A binder for this site on a cytoplasmic protein from Gammaproteobacteria has to deal with two kinds of chemistry. The helices present a greasy surface rich in leucine and methionine, while charged side chains lie beside it and along a neighboring loop. The problem is to fit an antibody Fv to both.

Target: MDRELAEKTSLLALKIGAAMDNNLALIKDGCSEQEFKNYQQATGKVMGELLTSFMNPIYEQHPSLKPKKMGGEYEVDPKIYK

Starting Fv: VH: QVQLVQSGAEVKKPGASVKVSCKASGYSIFSHNINWVRQAPGQGLEWMGWIFYYPQWIDYAQKVQGRVTMTADTSTSTAYMDLRSLRSDDTAVYYCARDDIFTYSYRMDVWGQGTTVTVSS VL: DIVMTQTPLSLSVTPGQPASISCKSSQSREELNGTIQVYWYLQKPGQPPQLLIYENSNRASGVPDRFSGSGSGTDFTLKISRVEAEDVGIYYCMQSGQVPPTFGQGTKVEIK

Co-folded model of the target and the binder:
Amino acid sequence: MDRELAEKTSLLALKIGAAMDNNLALIKDGCSEQEFKNYQQATGKVMGELLTSFMNPIYEQHPSLKPKKMGGEYEVDPKIYK
Amino acid sequence: QVQLVQSGAEVKKPGASVKVSCKASGYSIFSHNINWVRQAPGQGLEWMGWIFYYPQWIDYAQKVQGRVTMTADTSTSTAYMDLRSLRSDDTAVYYCARDDIFTYSYRMDVWGQGTTVTVSS
Amino acid sequence: DIVMTQTPLSLSVTPGQPASISCKSSQSREELNGTIQVYWYLQKPGQPPQLLIYENSNRASGVPDRFSGSGSGTDFTLKISRVEAEDVGIYYCMQSGQVPPTFGQGTKVEIK
């Protein structure tokens, strides 16, 4: 995967992860404890796969794309979360 | 229900090592890393580093680099901080705290109860 | 490392009165879109720190609206509009815009 496409894919993965975590917070506030626990487990599986299958392979191939929060040097533009 | 539970207090002699555990429950461990922060008696807070459960990415504070090893076990949802070659000025309460990893925001919103480590001869 | 300097270091407040804590950073804390990586924590006696304010001005979940954060550049402020007995403890500001994350030295708030 060339760097330009890898960058877009990495940013998409960040957006998806943040959106899923935000939605889980809404479920916590608006649902029963059992329903929250069910979605918490489901969300965790998706986020784990996002890290291991989407993001890590990109950063192994393109280390310059690894975000600072993850120990790299890439400056993530906060506008991607809006 | 989201919580971090740490191992109990430790008394150590100079030159020894200490390993503190931090067990996570009530949330997806893949959405957050674990930070280690210490507080000497009567002092403020000092960041020591962070670790991801998997992939096991790590960043150490320069002041403690070379003496600290952080590990994590996804099967038990437990992070560990091993501090070696202890000195009396390592006497502190050691906290773990989670921070989300999919945003640029550093919201250390849940902290463990703290582990007191006393280093004395 | 970015130094966060808090003033005052100690504050004694009559219940129901306002309190204000200042935090100054050694370098400007500017972000695109006005998102500023400055945080405030309260450590109540015998407890771990708890998050009060994230990204300069947002209250964490469950934090009463009497707490507010503001500031820009190098100057940041935590305000408590009416101090209550449960607000006793040590307040810390933190920056995370640059690694390593760094904390202010703390402000002890007491009720007189």

All structures and outcomes here come from computer predictions scored at the interface, and none is measured. Numbering is sequential along each chain. Antibody residues are marked heavy or light, and all others belong to the target. Each mutant is built on, and compared with, the best design so far, called the current lead.

What does heavy P55M/D99V do to the starting design? Heavy Pro55 in CDR-H2 rests against Leu51 and Asn56, and heavy Asp99 in CDR-H3 forms a salt bridge with Lys69.

Prediction: Computed binding goes up, and this mutant becomes the current lead. Methionine keeps both of proline's contacts, while valine gives up the salt bridge. Some packing is lost elsewhere, but hydrogen bonds appear from heavy Tyr27 to Gln40 and from heavy Ser31 to Asp21. The loops may settle more favorably, though neither substitution can be credited alone.

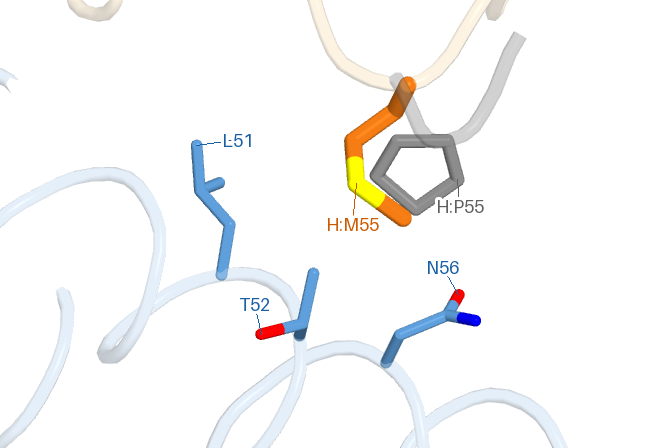
Heavy P55M beside Leu51, Thr52 and Asn56, with the old side chain gray, the new one orange and target residues blue. Only one of the repeated predictions is pictured each time, with dashes for its possible hydrogen bonds; only those that persist from model to model count as bonds in the text.

How does heavy F30L/S105G fare? Heavy Phe30 in CDR-H1 lies on Gly44, and heavy Ser105 in CDR-H3 makes a backbone hydrogen bond to Lys69.

Prediction: The mutant is far inferior by the score and has no reliable pose. Leucine may cover the flat helix surface at Gly44 less well than a ring, or glycine may loosen CDR-H3.

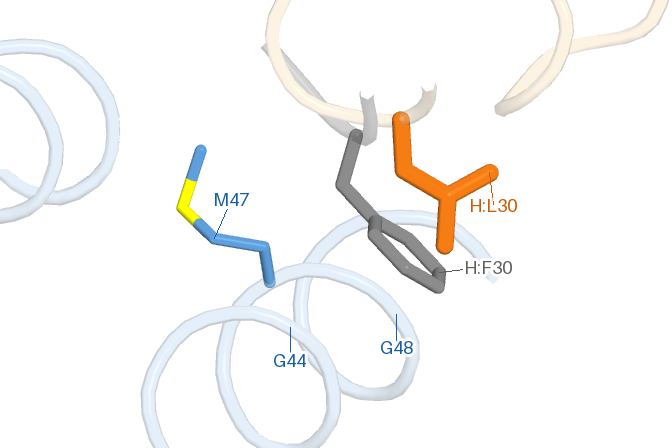
Heavy F30L, overlaid on the lead's pose, near Gly44, Met47 and Gly48.

What follows from heavy T103I/Y104P in CDR-H3? Heavy Thr103 makes a backbone hydrogen bond to Lys69, while heavy Tyr104 hydrogen-bonds to Glu75 and lies against Pro78 and Tyr81.

Prediction: Computed binding goes down sharply. Isoleucine keeps the backbone bond and reaches Tyr81, and proline still meets Pro78 and Tyr81, but the Glu75 bond is gone. That loss, or proline's constraint on the backbone, could be responsible.

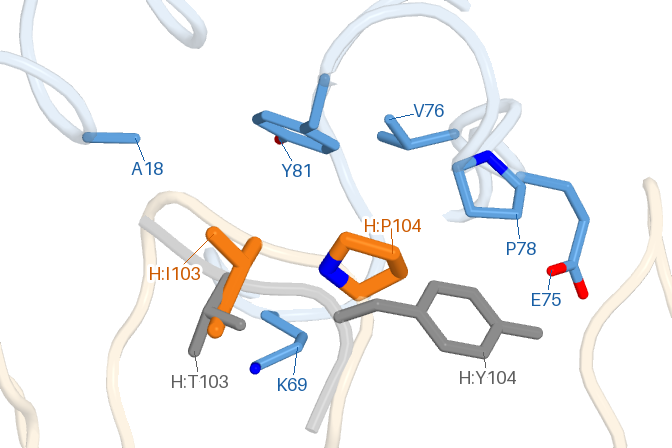
Heavy T103I/Y104P with Lys69, Glu75, Pro78 and Tyr81.

Heavy Trp57 in CDR-H2 spans Leu51, Tyr59, Lys66 and Met70. What is the effect of heavy W57D?

Prediction: The substitution is predicted to be very harmful, and the antibody cannot be placed with confidence. A small, charged aspartate probably cannot replace a broad ring on this largely nonpolar patch.

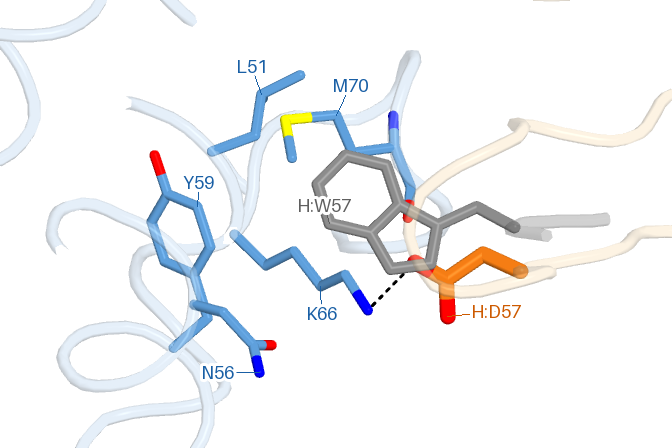
Heavy W57D among Leu51, Tyr59, Lys66 and Met70.

What happens with heavy Y54Q/I101Q? Heavy Tyr54 in CDR-H2 covers Gly48, Leu51 and Thr52, and heavy Ile101 in CDR-H3 touches Met70.

Prediction: By the score this mutant is far inferior, with no dependable pose. Both substitutions put polar amides where hydrophobic surfaces meet, a plausible cost that cannot be divided between them.

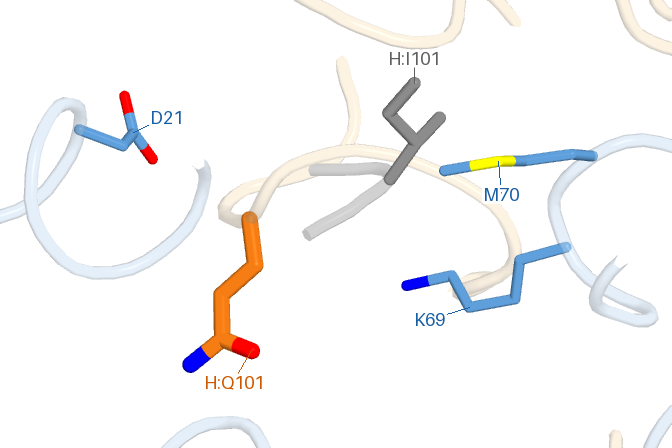
Heavy I101Q, overlaid on the lead's pose, near Asp21, Lys69 and Met70.

Heavy Asp100 in CDR-H3 sits near the like charge of Asp21 and makes a backbone hydrogen bond to Lys69. How does heavy D100Y compare?

Prediction: Computed binding goes down. Tyrosine leans on Asp21 and keeps the backbone bond, but heavy Tyr27 loses its bond to Gln40. The bulky ring may shift the antibody enough to outweigh any relief of repulsion.

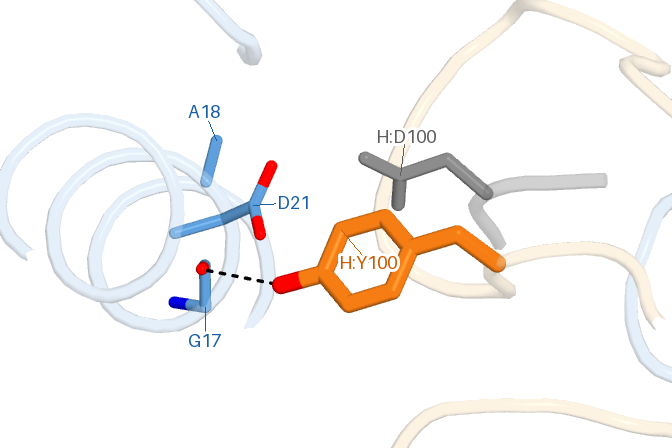
Heavy D100Y beside Gly17, Ala18 and Asp21.

What comes of heavy T103I/light L32S? Heavy Thr103 has its backbone bond to Lys69, and light Leu32 in CDR-L1 rests against Glu75.

Prediction: The pair is predicted to be strongly harmful and leaves the pose uncertain. Serine may sacrifice packing, or isoleucine may disturb CDR-H3, but there are no trustworthy contacts to decide between them.

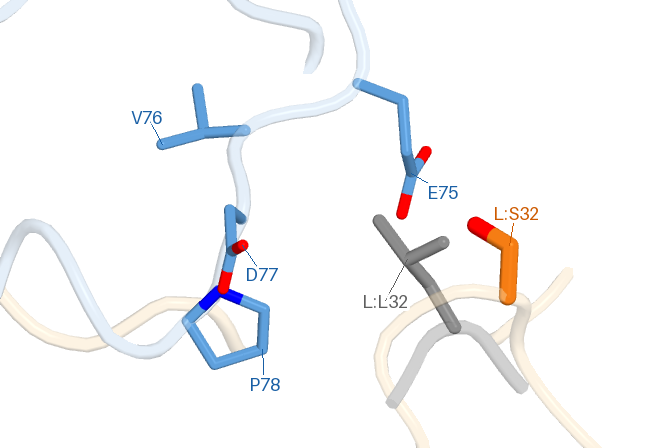
Light L32S, overlaid on the lead's pose, near Glu75, Val76, Asp77 and Pro78.

Where does heavy F30V/T103I rank? It replaces the ring over Gly44 and the threonine bonded to Lys69.

Prediction: It is far inferior by the score, and no convincing pose emerges. Valine may be too short to cover the helix. Every mutant carrying heavy T103I has fared badly, but always with a second substitution, so its own effect is unknown.

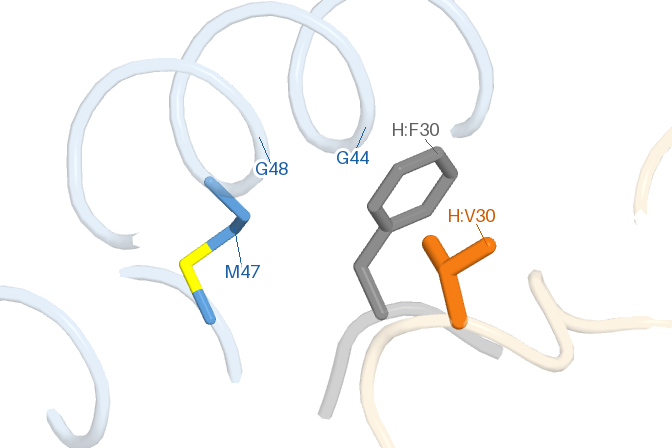
Heavy F30V, overlaid on the lead's pose, near Gly44, Met47 and Gly48.

What does heavy Y104F do? It removes only the hydroxyl from the tyrosine that bonds to Glu75 and contacts Pro78 and Tyr81.

Prediction: Computed binding goes down steeply, and the placement becomes unreliable. So large a response to one hydroxyl suggests that the Glu75 hydrogen bond matters in the current lead.

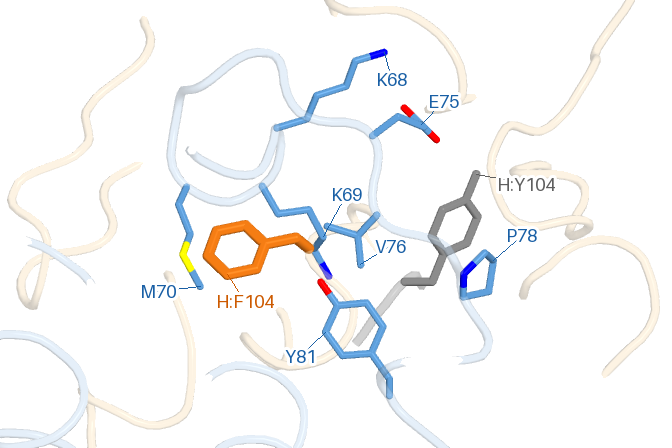
Heavy Y104F, overlaid on the lead's pose, near Lys69, Glu75, Pro78 and Tyr81.

What about heavy Y104L, which puts an aliphatic side chain where tyrosine meets Glu75, Pro78 and Tyr81?

Prediction: Leucine is predicted to be very harmful, with no well-defined complex. Like phenylalanine, it offers Glu75 no side-chain hydrogen bond, which may be their shared weakness in this lead.

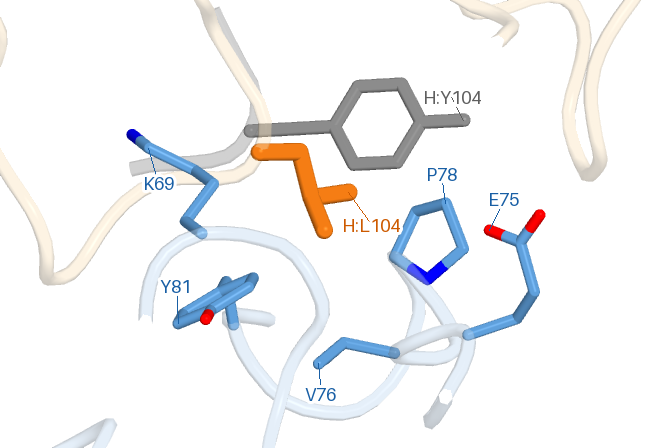
Heavy Y104L with Lys69, Glu75, Pro78 and Tyr81.

How does heavy D100N/light G97L fare? Heavy Asp100 lies near Asp21 and bonds through the backbone to Lys69, while light Gly97 in CDR-L3 has no consistent target contact.

Prediction: The mutant is far superior by the score and becomes the current lead. Asparagine keeps the backbone bond and hydrogen-bonds to Asp21, leucine only grazes Lys68, and heavy Ser31 gains contact with Met47. Turning repulsion into a hydrogen bond without adding bulk is a likely explanation, although the two substitutions are not tested apart.

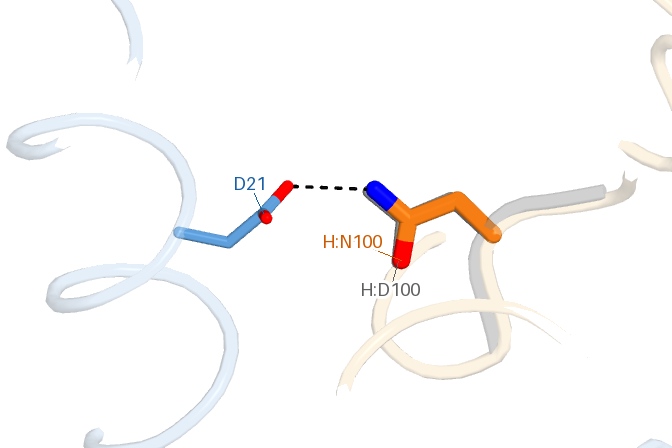
Heavy D100N beside Asp21.

What is the result of heavy F52M/F102Y? Heavy Phe52 in CDR-H2 touches Leu51, and heavy Phe102 in CDR-H3 nestles among Leu14, Gly17, Ala18, Met47 and Met55.

Prediction: The pair is predicted to be harmless, scoring about the same, and is not carried forward. Methionine keeps Leu51 and adds Met70, while tyrosine trades Met55 for Tyr81. Hydrophobic coverage seems broadly preserved.

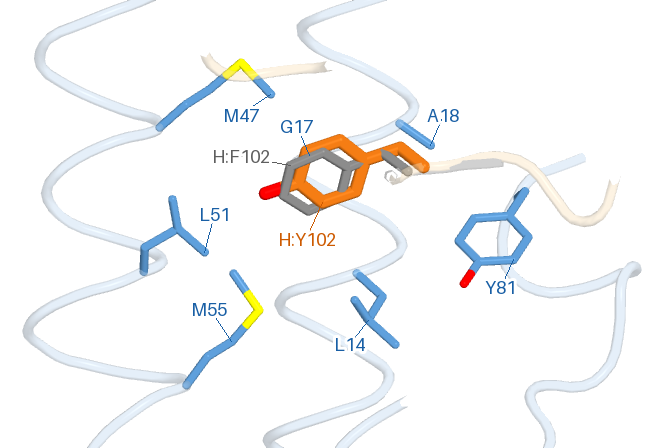
Heavy F102Y among Leu14, Gly17, Ala18, Met47, Met55 and Tyr81.

Heavy Phe30 lies on Gly44, and heavy Ile101 on Met70. What does heavy F30H/I101N bring?

Prediction: Computed binding goes down a long way. Histidine contacts Gly44 and Met47 and even hydrogen-bonds to the Gly44 backbone, while asparagine still meets Met70. Heavy Trp57 loses Leu51. Stripping water from the more polar side chains may cost more than the new bond returns.

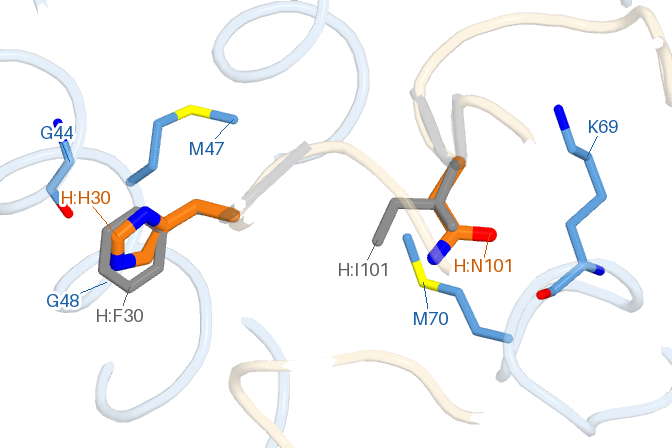
Heavy F30H/I101N with Gly44, Met47, Lys69 and Met70.

What happens with heavy S28F? Heavy Ser28 in CDR-H1 makes only glancing contact with Leu24, Gln40 and Met47.

Prediction: Computed binding is about level, so the current lead stays. The ring settles against those residues as well as Thr43 and Gly44, while heavy Ser31 loses Met47. The contacts do not clearly explain why the extra packing earns nothing.

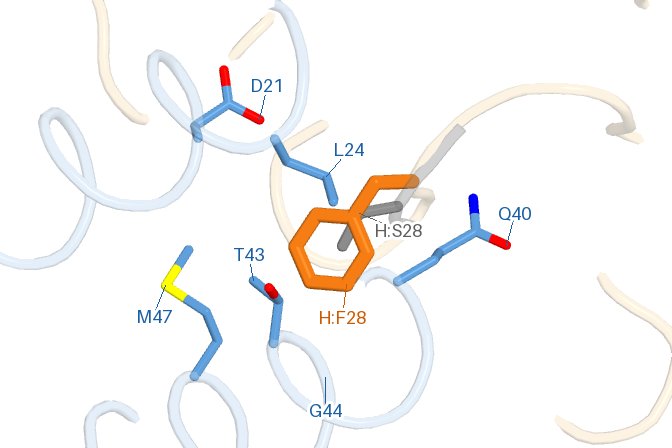
Heavy S28F near Leu24, Gln40, Thr43, Gly44 and Met47.

Heavy Met55 now lies against Leu51, Thr52 and Asn56. How does heavy M55N compare?

Prediction: Asparagine is far inferior by the score and makes no lasting contact with the target. Both proline and methionine reach Leu51 from here, which suggests that the position needs nonpolar surface.

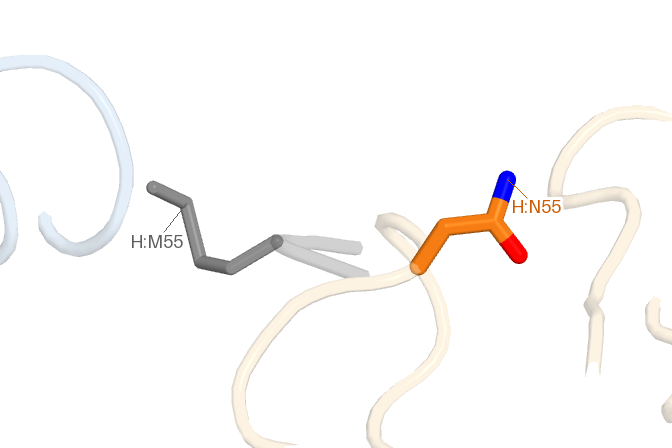
Heavy M55N, with the earlier antibody overlaid on the new pose and no target residue near enough to draw.

What is the effect of heavy Y104V? In the current lead, heavy Tyr104 rests on Pro78 and Tyr81, with no hydrogen bond to Glu75.

Prediction: Computed binding goes up, and the substitution is kept. Valine retains both contacts, heavy Phe102 gains Tyr81, and heavy Tyr106 gains Lys69. Heavy Thr103 loses a hydrogen bond to Lys69 but keeps its backbone bond. With the Glu75 bond already absent, a compact side chain may let its neighbors fit more closely. The phenylalanine, leucine and proline mutants come from a lead that has that bond, so they are not direct comparisons.

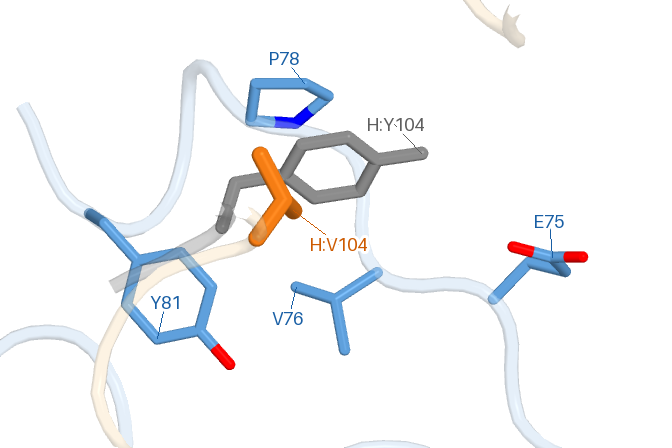
Heavy Y104V with Glu75, Val76, Pro78 and Tyr81.

What does heavy S31K/Y106Q do? Heavy Ser31 in CDR-H1 touches and hydrogen-bonds to Asp21, and heavy Tyr106 in CDR-H3 lies against Lys69.

Prediction: The pair is predicted to be very harmful, with no credible pose. Lysine may be too long for serine's place despite its complementary charge, or glutamine may lose the ring's packing on Lys69.

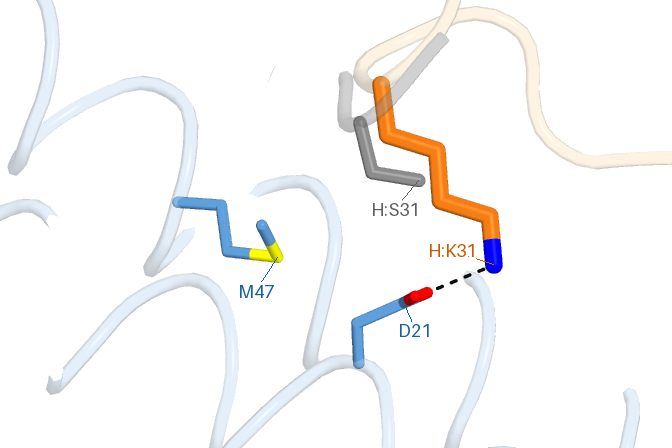
Heavy S31K near Asp21 and Met47.

The best design overall carries heavy P55M/D99V/D100N/Y104V and light G97L. It is far superior to the start by the score, and its interface is predicted with confidence.

Final Fv: VH: QVQLVQSGAEVKKPGASVKVSCKASGYSIFSHNINWVRQAPGQGLEWMGWIFYYMQWIDYAQKVQGRVTMTADTSTSTAYMDLRSLRSDDTAVYYCARVNIFTVSYRMDVWGQGTTVTVSS VL: DIVMTQTPLSLSVTPGQPASISCKSSQSREELNGTIQVYWYLQKPGQPPQLLIYENSNRASGVPDRFSGSGSGTDFTLKISRVEAEDVGIYYCMQSLQVPPTFGQGTKVEIK

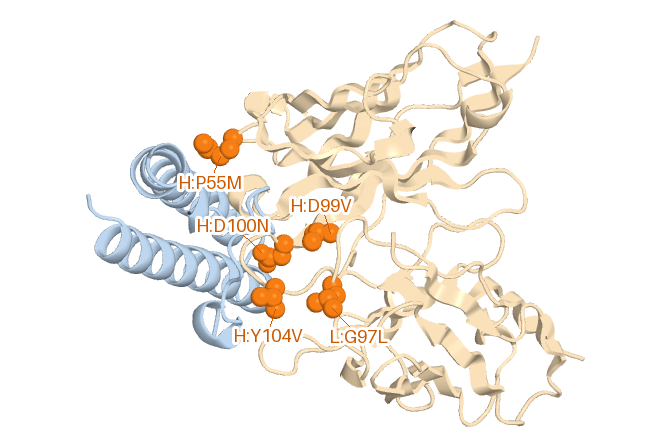
The final complex, with the target pale blue, the antibody pale orange and side chains that differ from the start as orange spheres.

The predictions favor a hydrophobic center supplied by the heavy chain. An aromatic ring at heavy 102 sits among Leu14, Gly17, Ala18 and Met47, and heavy Trp57 spans Leu51, Tyr59 and Met70. Heavy 55 does well with a nonpolar side chain against Leu51. Heavy Phe30, heavy Tyr54 and heavy Ile101 also appear worth keeping, though that evidence comes from paired substitutions.

Around this center, the predictions favor small, neutral hydrogen-bond partners for Asp21, as in heavy Ser31 and heavy Asn100, and a CDR-H3 that keeps its backbone bonds to Lys69. Heavy 104 should cover Pro78 and Tyr81, with tyrosine favored where it bonds to Glu75 and valine in the lead where it does not. They argue against polar or charged replacements on the greasy surface, against a like charge or a bulky residue facing Asp21, and against assuming that more contacts mean better computed binding.